Scientist: The target is the HeH/LEM domain-containing protein from Glaesserella parasuis.

Its sequence: MQLIYTTQTTGFEPHKHYRNPLYFEKAESKVTDVVIYGDFPKIAQAYQSLGVKVQWVDEQSDKKPLDKMTVPELTTALKALNVEIPQGAKKDELIALLKQAEGGDNDPERTNG

The starting minibinder: GSLIKIIINVDSLDAEEEIFELAKKYGVEVYSEQIGPYTFRVNIYIYKRYLKKKVKRELEKLAKKYGFKFIILD

Colleague: All structures and outcomes here are computed predictions, not laboratory measurements.

Scientist: How does the binder fare with Y to R at position 31, G to V at 36 and F to D at 40?

Colleague: Far worse than the start, with no reliable pose predicted. Originally Y31 rests against target F12, E13 and P14, G36 grazes target Y23, and F40 meets target R19. Losing both rings may matter, but no swap is isolated.

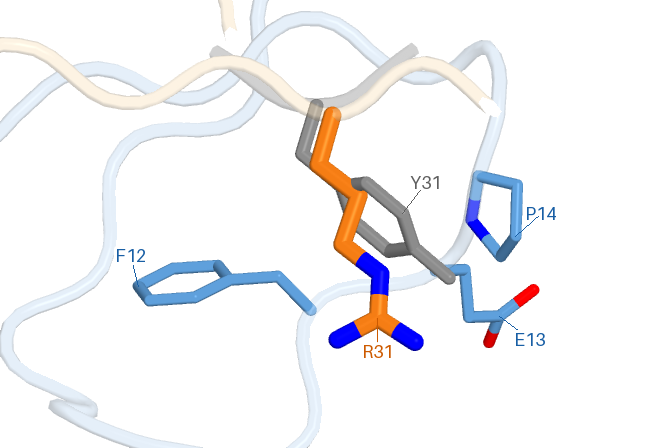
Y to R at position 31 beside target F12, E13 and P14, with the old side chain gray, the new orange and the target's residues blue. The close-ups each come from a single predicted structure, whose polar contacts are dashed; the description keeps to bonds found in a majority of the models.

Scientist: Do V to A at position 30, Y to A at 31 and I to P at 35 improve recognition?

Colleague: No, predicted recognition worsens, and the pose is uncertain. The alanines trim side chains that cover target F12 through H15. Proline may distort the strand where the I35 backbone hydrogen-bonds to target Y23.

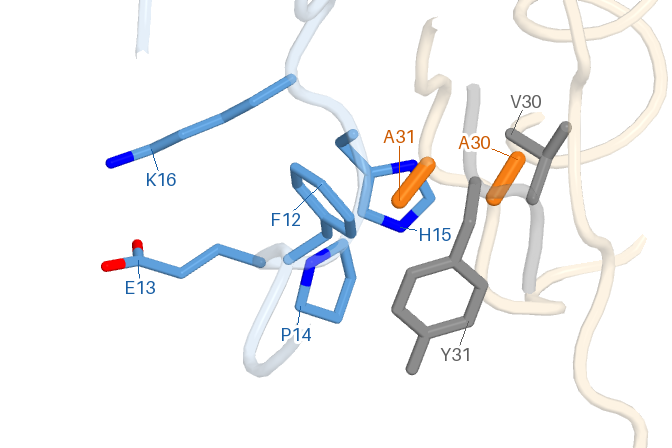
V to A at position 30 and Y to A at 31, beside target F12 through K16.

Scientist: Do F to E at position 20, V to A at 30 and Q to Y at 34 help or hurt?

Colleague: They hurt predicted binding badly, leaving no dependable pose. Charge replaces the helix's ring against target H15 through H17, and the side chain at 30 shrinks. Tyrosine may not fit where Q34 touches target R19 and Y23.

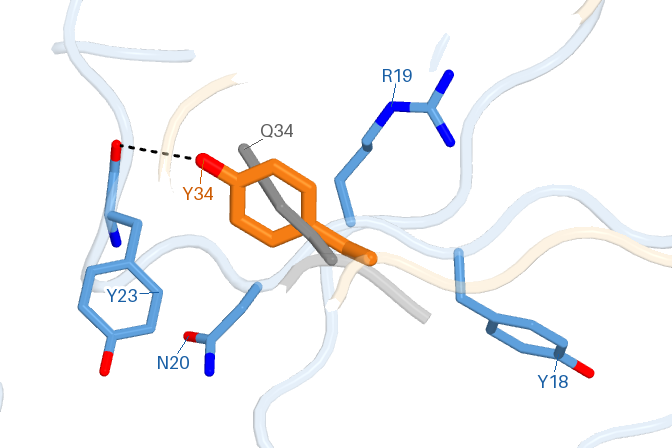
Q to Y at position 34, near target Y18, R19, N20 and Y23.

Scientist: Does Q to F at position 34 alone make a stronger binder?

Colleague: No, it is predicted to be far weaker and cannot be placed reliably. Glutamine hydrogen-bonds to the backbone of target N20, which a phenyl ring cannot do, so this spot probably needs a polar group.

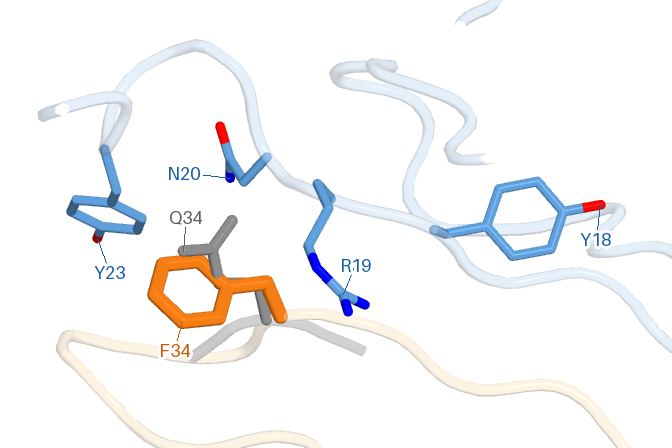
Q to F at position 34, near target Y18, R19, N20 and Y23.

Scientist: How about E to W at position 16, V to T at 30 and Q to L at 34?

Colleague: That candidate fares far worse, with no trustworthy predicted pose. Tryptophan cannot keep E16's salt bridge to target R19, nor leucine the side-chain bond to target N20. Either loss could contribute.

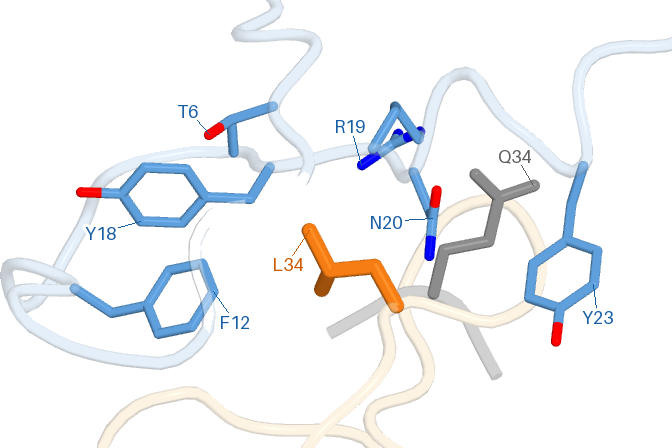
Q to L at position 34, near target R19, N20 and Y23.

Scientist: Is recognition improved by F to H at position 20 and F to I at 40?

Colleague: Yes, predicted recognition improves, making this the best design so far. H20 keeps to target H17, where phenylalanine also reaches H15 and K16, and I40 still meets target R19. Binder L13 shifts from target E28 to M1 and K30, and binder E33 gains target F12. The smaller side chains may let the binder settle differently.

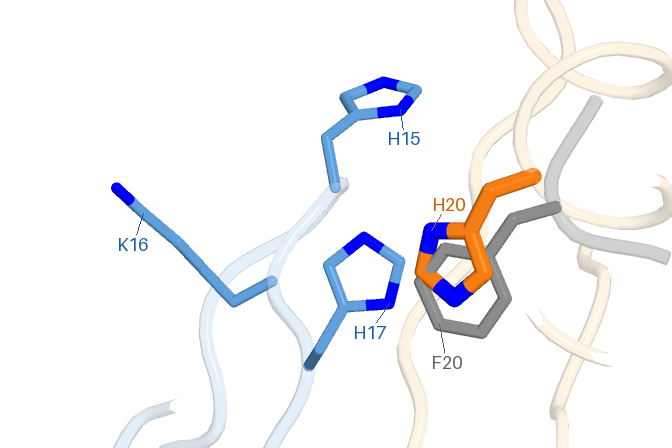
F to H at position 20, beside target H15, K16 and H17.

Scientist: On that design, do S to V at position 32 and P to M at 37 help or hurt?

Colleague: They hurt greatly in the prediction, and no clear pose emerges. S32 pairs backbone to backbone with target K16 and Y18, while P37 leans on target Y23. Valine might crowd that pairing, and methionine might loosen the loop.

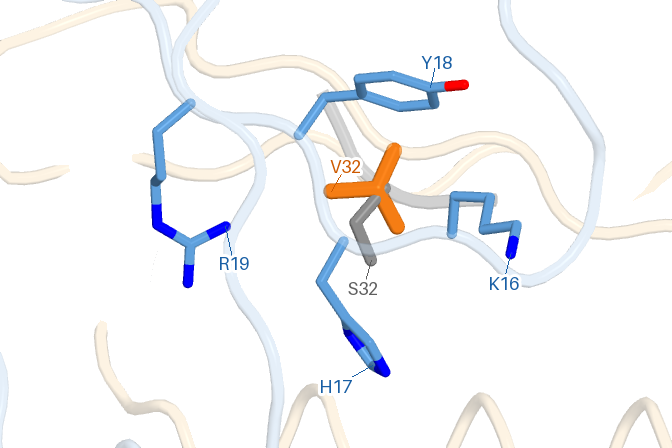
S to V at position 32, beside target K16 through R19.

Scientist: Is the binder stronger with E to F at position 33?

Colleague: Yes, it is predicted to be far stronger, and the swap carries forward. Both side chains reach from the strand to target F12, but an aromatic ring probably suits that nonpolar neighbor better than a carboxylate. Binder L13 also gains target L3 and E28 while leaving K30.

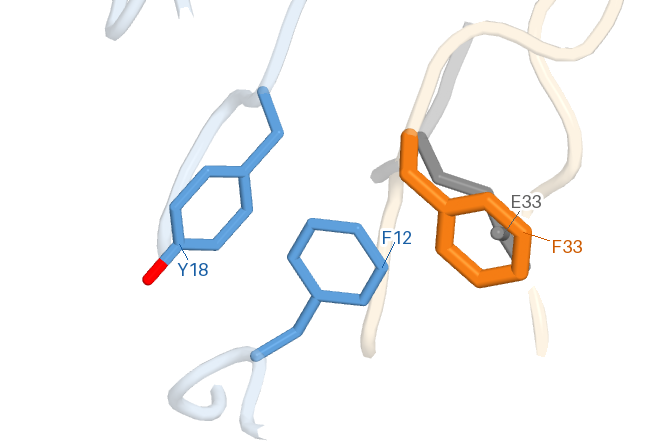
E to F at position 33, near target F12 and Y18.

Scientist: How does it fare with K to R at position 24, Y to F at 31 and I to P at 40?

Colleague: Far worse, without a reliable predicted pose. K24 only brushes target H15, and phenylalanine retains the ring Y31 lays against target F12 through P14. Proline is a plausible culprit, since it could disrupt the strand facing target R19.

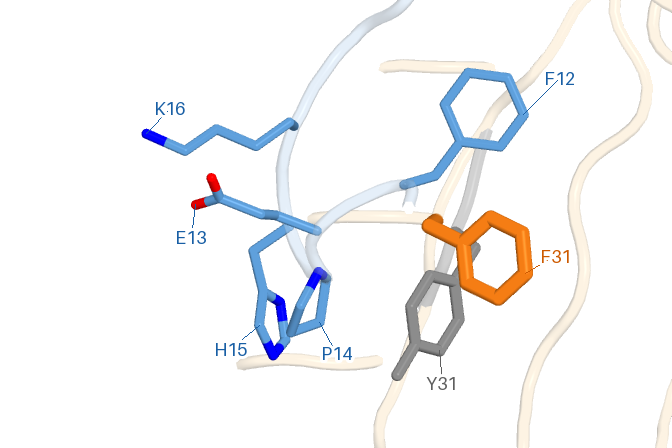
Y to F at position 31 near target F12 through K16, with the variant overlaid on the earlier pose.

Scientist: Do L to H at position 13, E to N at 16 and S to A at 32 improve recognition?

Colleague: No, modelled recognition worsens. H13 hydrogen-bonds to target E28 but leaves L3. N16 keeps a bond to target H17 without the R19 salt bridge, and A32 loses serine's bond to the target K16 backbone. The losses apparently outweigh the gains.

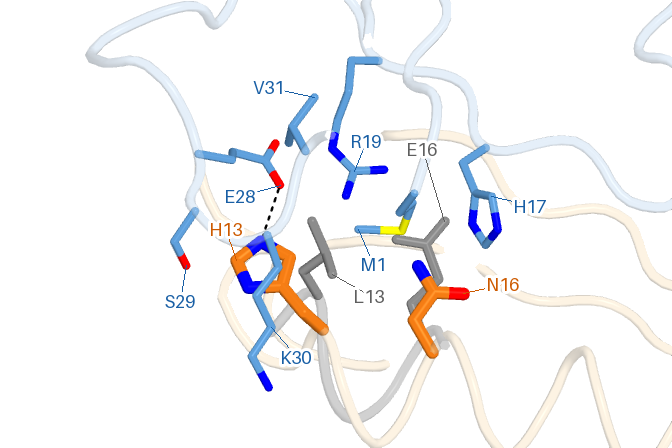
L to H at position 13 and E to N at 16, near target M1, H17, R19 and E28.

Scientist: Do E to D at position 17, K to Q at 24 and F to S at 33 help or hurt?

Colleague: They hurt predicted binding severely. The shorter D17 loses the salt bridge to target K30, and Q24 has no stable contact. S33 still touches target F12, but presumably covers much less of it.

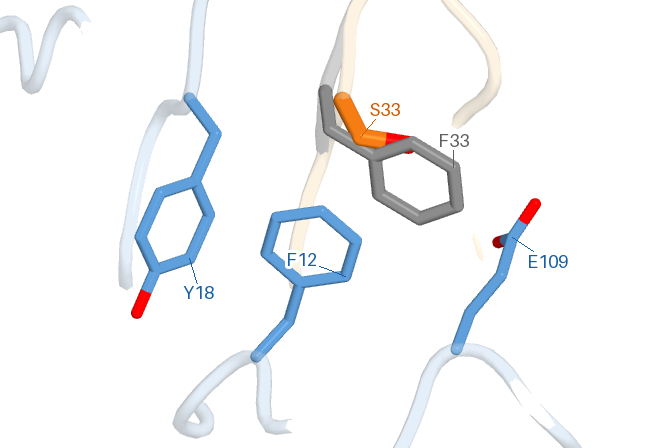
F to S at position 33 near target F12 and Y18, with the old binder overlaid on the new pose.

Scientist: Do G to S at position 1 and I to V at 35 make it stronger?

Colleague: No, far weaker by prediction. Position 1 makes no lasting contact either way. V35 loses the backbone hydrogen bond to target Y23, and binder Y31 leaves target E13 and P14, suggesting a shifted strand.

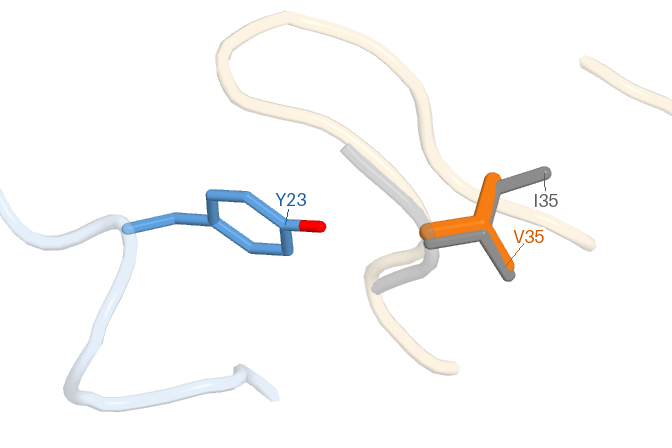
I to V at position 35, beside target Y23.

Scientist: How does I to V at position 35 fare alongside K to E at 24?

Colleague: It is predicted to fare worse than the best design so far. E24 just skims target H15, as lysine does. The bond to target Y23 disappears again, casting suspicion on valine without isolating it.

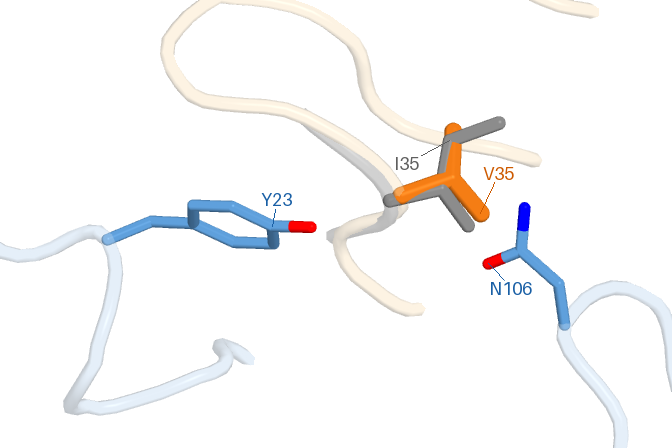
I to V at position 35 near target Y23 and N106, with the old binder overlaid on the new pose.

Scientist: Does E to V at position 17 improve recognition?

Colleague: No, computed recognition worsens. Valine still touches target M1 but cannot form the salt bridge to K30, so the helix probably benefits from a negative charge here.

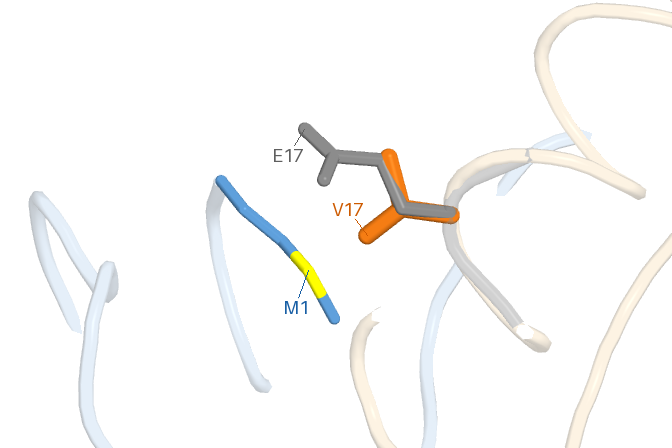
E to V at position 17 near target M1, with the old binder overlaid on the new pose.

Scientist: Does F to Y at position 33 help or hurt?

Colleague: Neither: predicted binding is about equal, so F33 stays. Both rings lie against target F12, and the hydroxyl seems to add little.

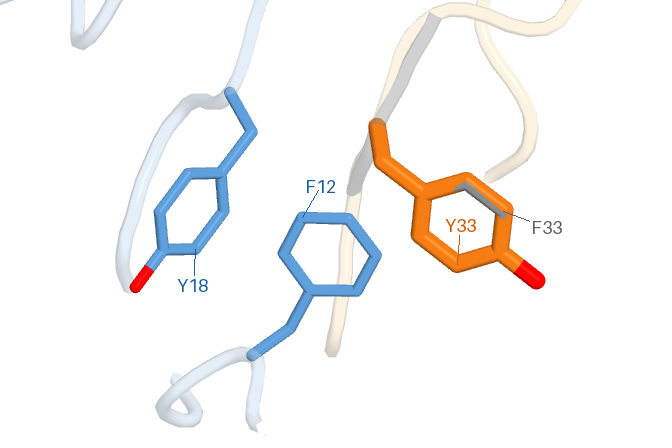
F to Y at position 33, near target F12 and Y18.

Scientist: Is the binder stronger with only E to N at position 16?

Colleague: No, it is modelled as far weaker. The salt bridge to target R19 becomes a hydrogen bond, and the target H17 contacts vanish. Glutamate's charge and reach probably both matter, though the contacts don't clearly explain why the earlier candidate with N16 suffers less.

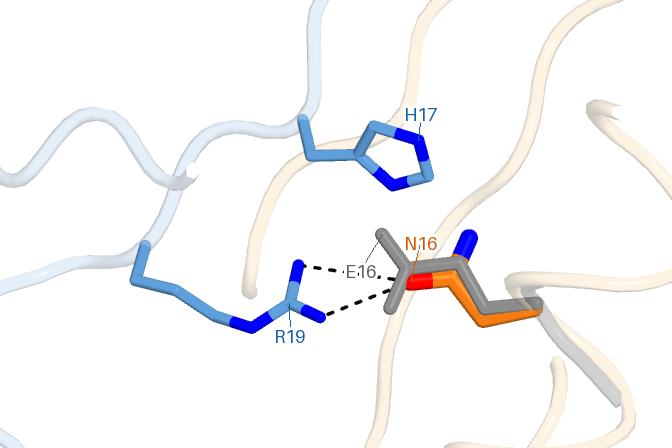
E to N at position 16 near target H17 and R19, with the old binder overlaid on the new pose.

Scientist: How does V to A at position 30 fare alone?

Colleague: Worse, in the prediction. The backbone bond to target H15 survives, but the packing against it goes, suggesting that valine's extra methyl groups contribute.

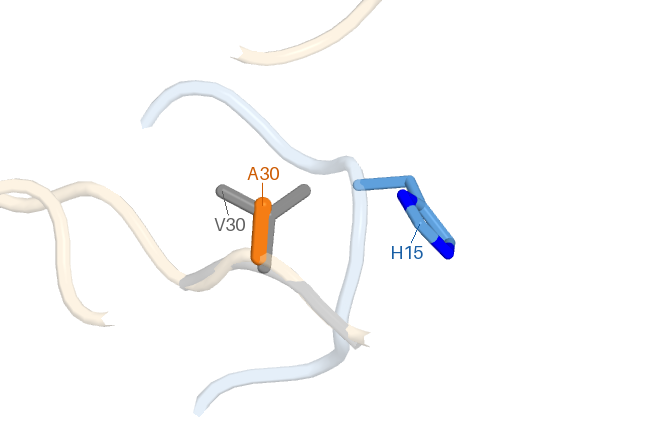
V to A at position 30 near target H15, with the old binder overlaid on the new pose.

Scientist: Do S to P at position 2, L to I at 13 and Y to K at 31 improve recognition?

Colleague: Yes, predicted recognition improves, and all three carry forward. K31 leaves target E13, keeps F12 and P14, and adds a hydrogen bond to the F12 backbone. I13 retains only target M1, and P2 has no consistent contact. The new bond may help, but the credit cannot be divided.

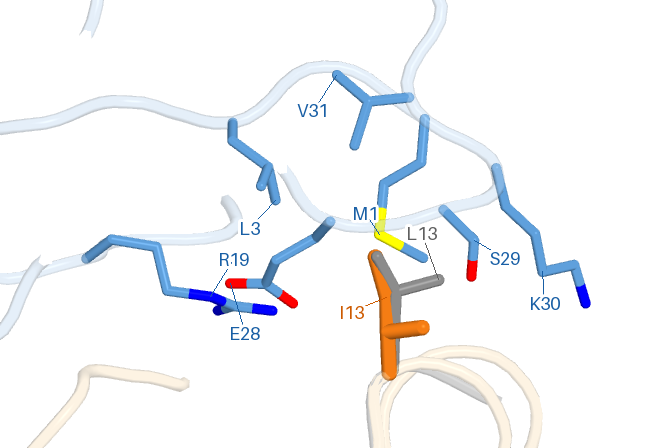
L to I at position 13, near target M1, L3 and E28.

Scientist: Do H to Y at position 20 and F to Q at 33 help or hurt?

Colleague: They hurt predicted binding. Y20 adds a bond to the target K16 backbone, and Q33 still touches target F12. However, binder S32 and Q34 lose their backbone pairing with target Y18, perhaps because the ring between them steadies the strand.

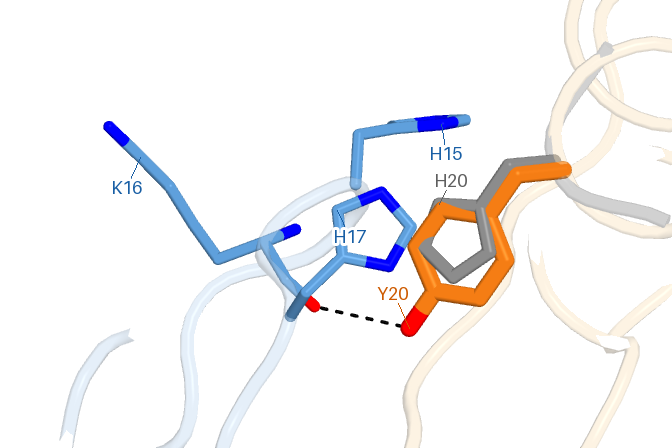
H to Y at position 20, beside target H15, K16 and H17.

Scientist: Which design is best overall?

Colleague: The one carrying P2, I13, H20, K31, F33 and I40. It is predicted to be far better than the start, with a confidently modelled interface.

Its sequence: GPLIKIIINVDSIDAEEEIHELAKKYGVEVKSFQIGPYTIRVNIYIYKRYLKKKVKRELEKLAKKYGFKFIILD

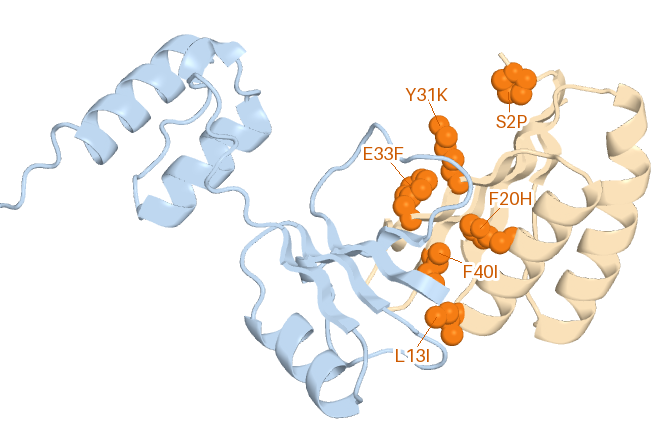
The final complex, with the target pale blue, the binder pale orange and side chains that differ from the start as orange spheres.

Scientist: What does this target want from a binder?

Colleague: The predictions favor a strand whose backbone pairs with target H15 and Y18 through positions 30, 32 and 34. Along it, they favor valine at 30, an aromatic ring at 33 against target F12, and glutamine at 34 to bond with target N20. On the helix, they favor glutamates at 16 and 17, facing target R19 and K30. Binder H20, K31 and I40 fit too, though each arrives with other swaps.

They argue against neutralizing those glutamates, shrinking V30 or putting phenylalanine at 34. Less certainly, since the evidence comes from combined swaps, they discourage replacing S32 or I35 and putting proline in the strands.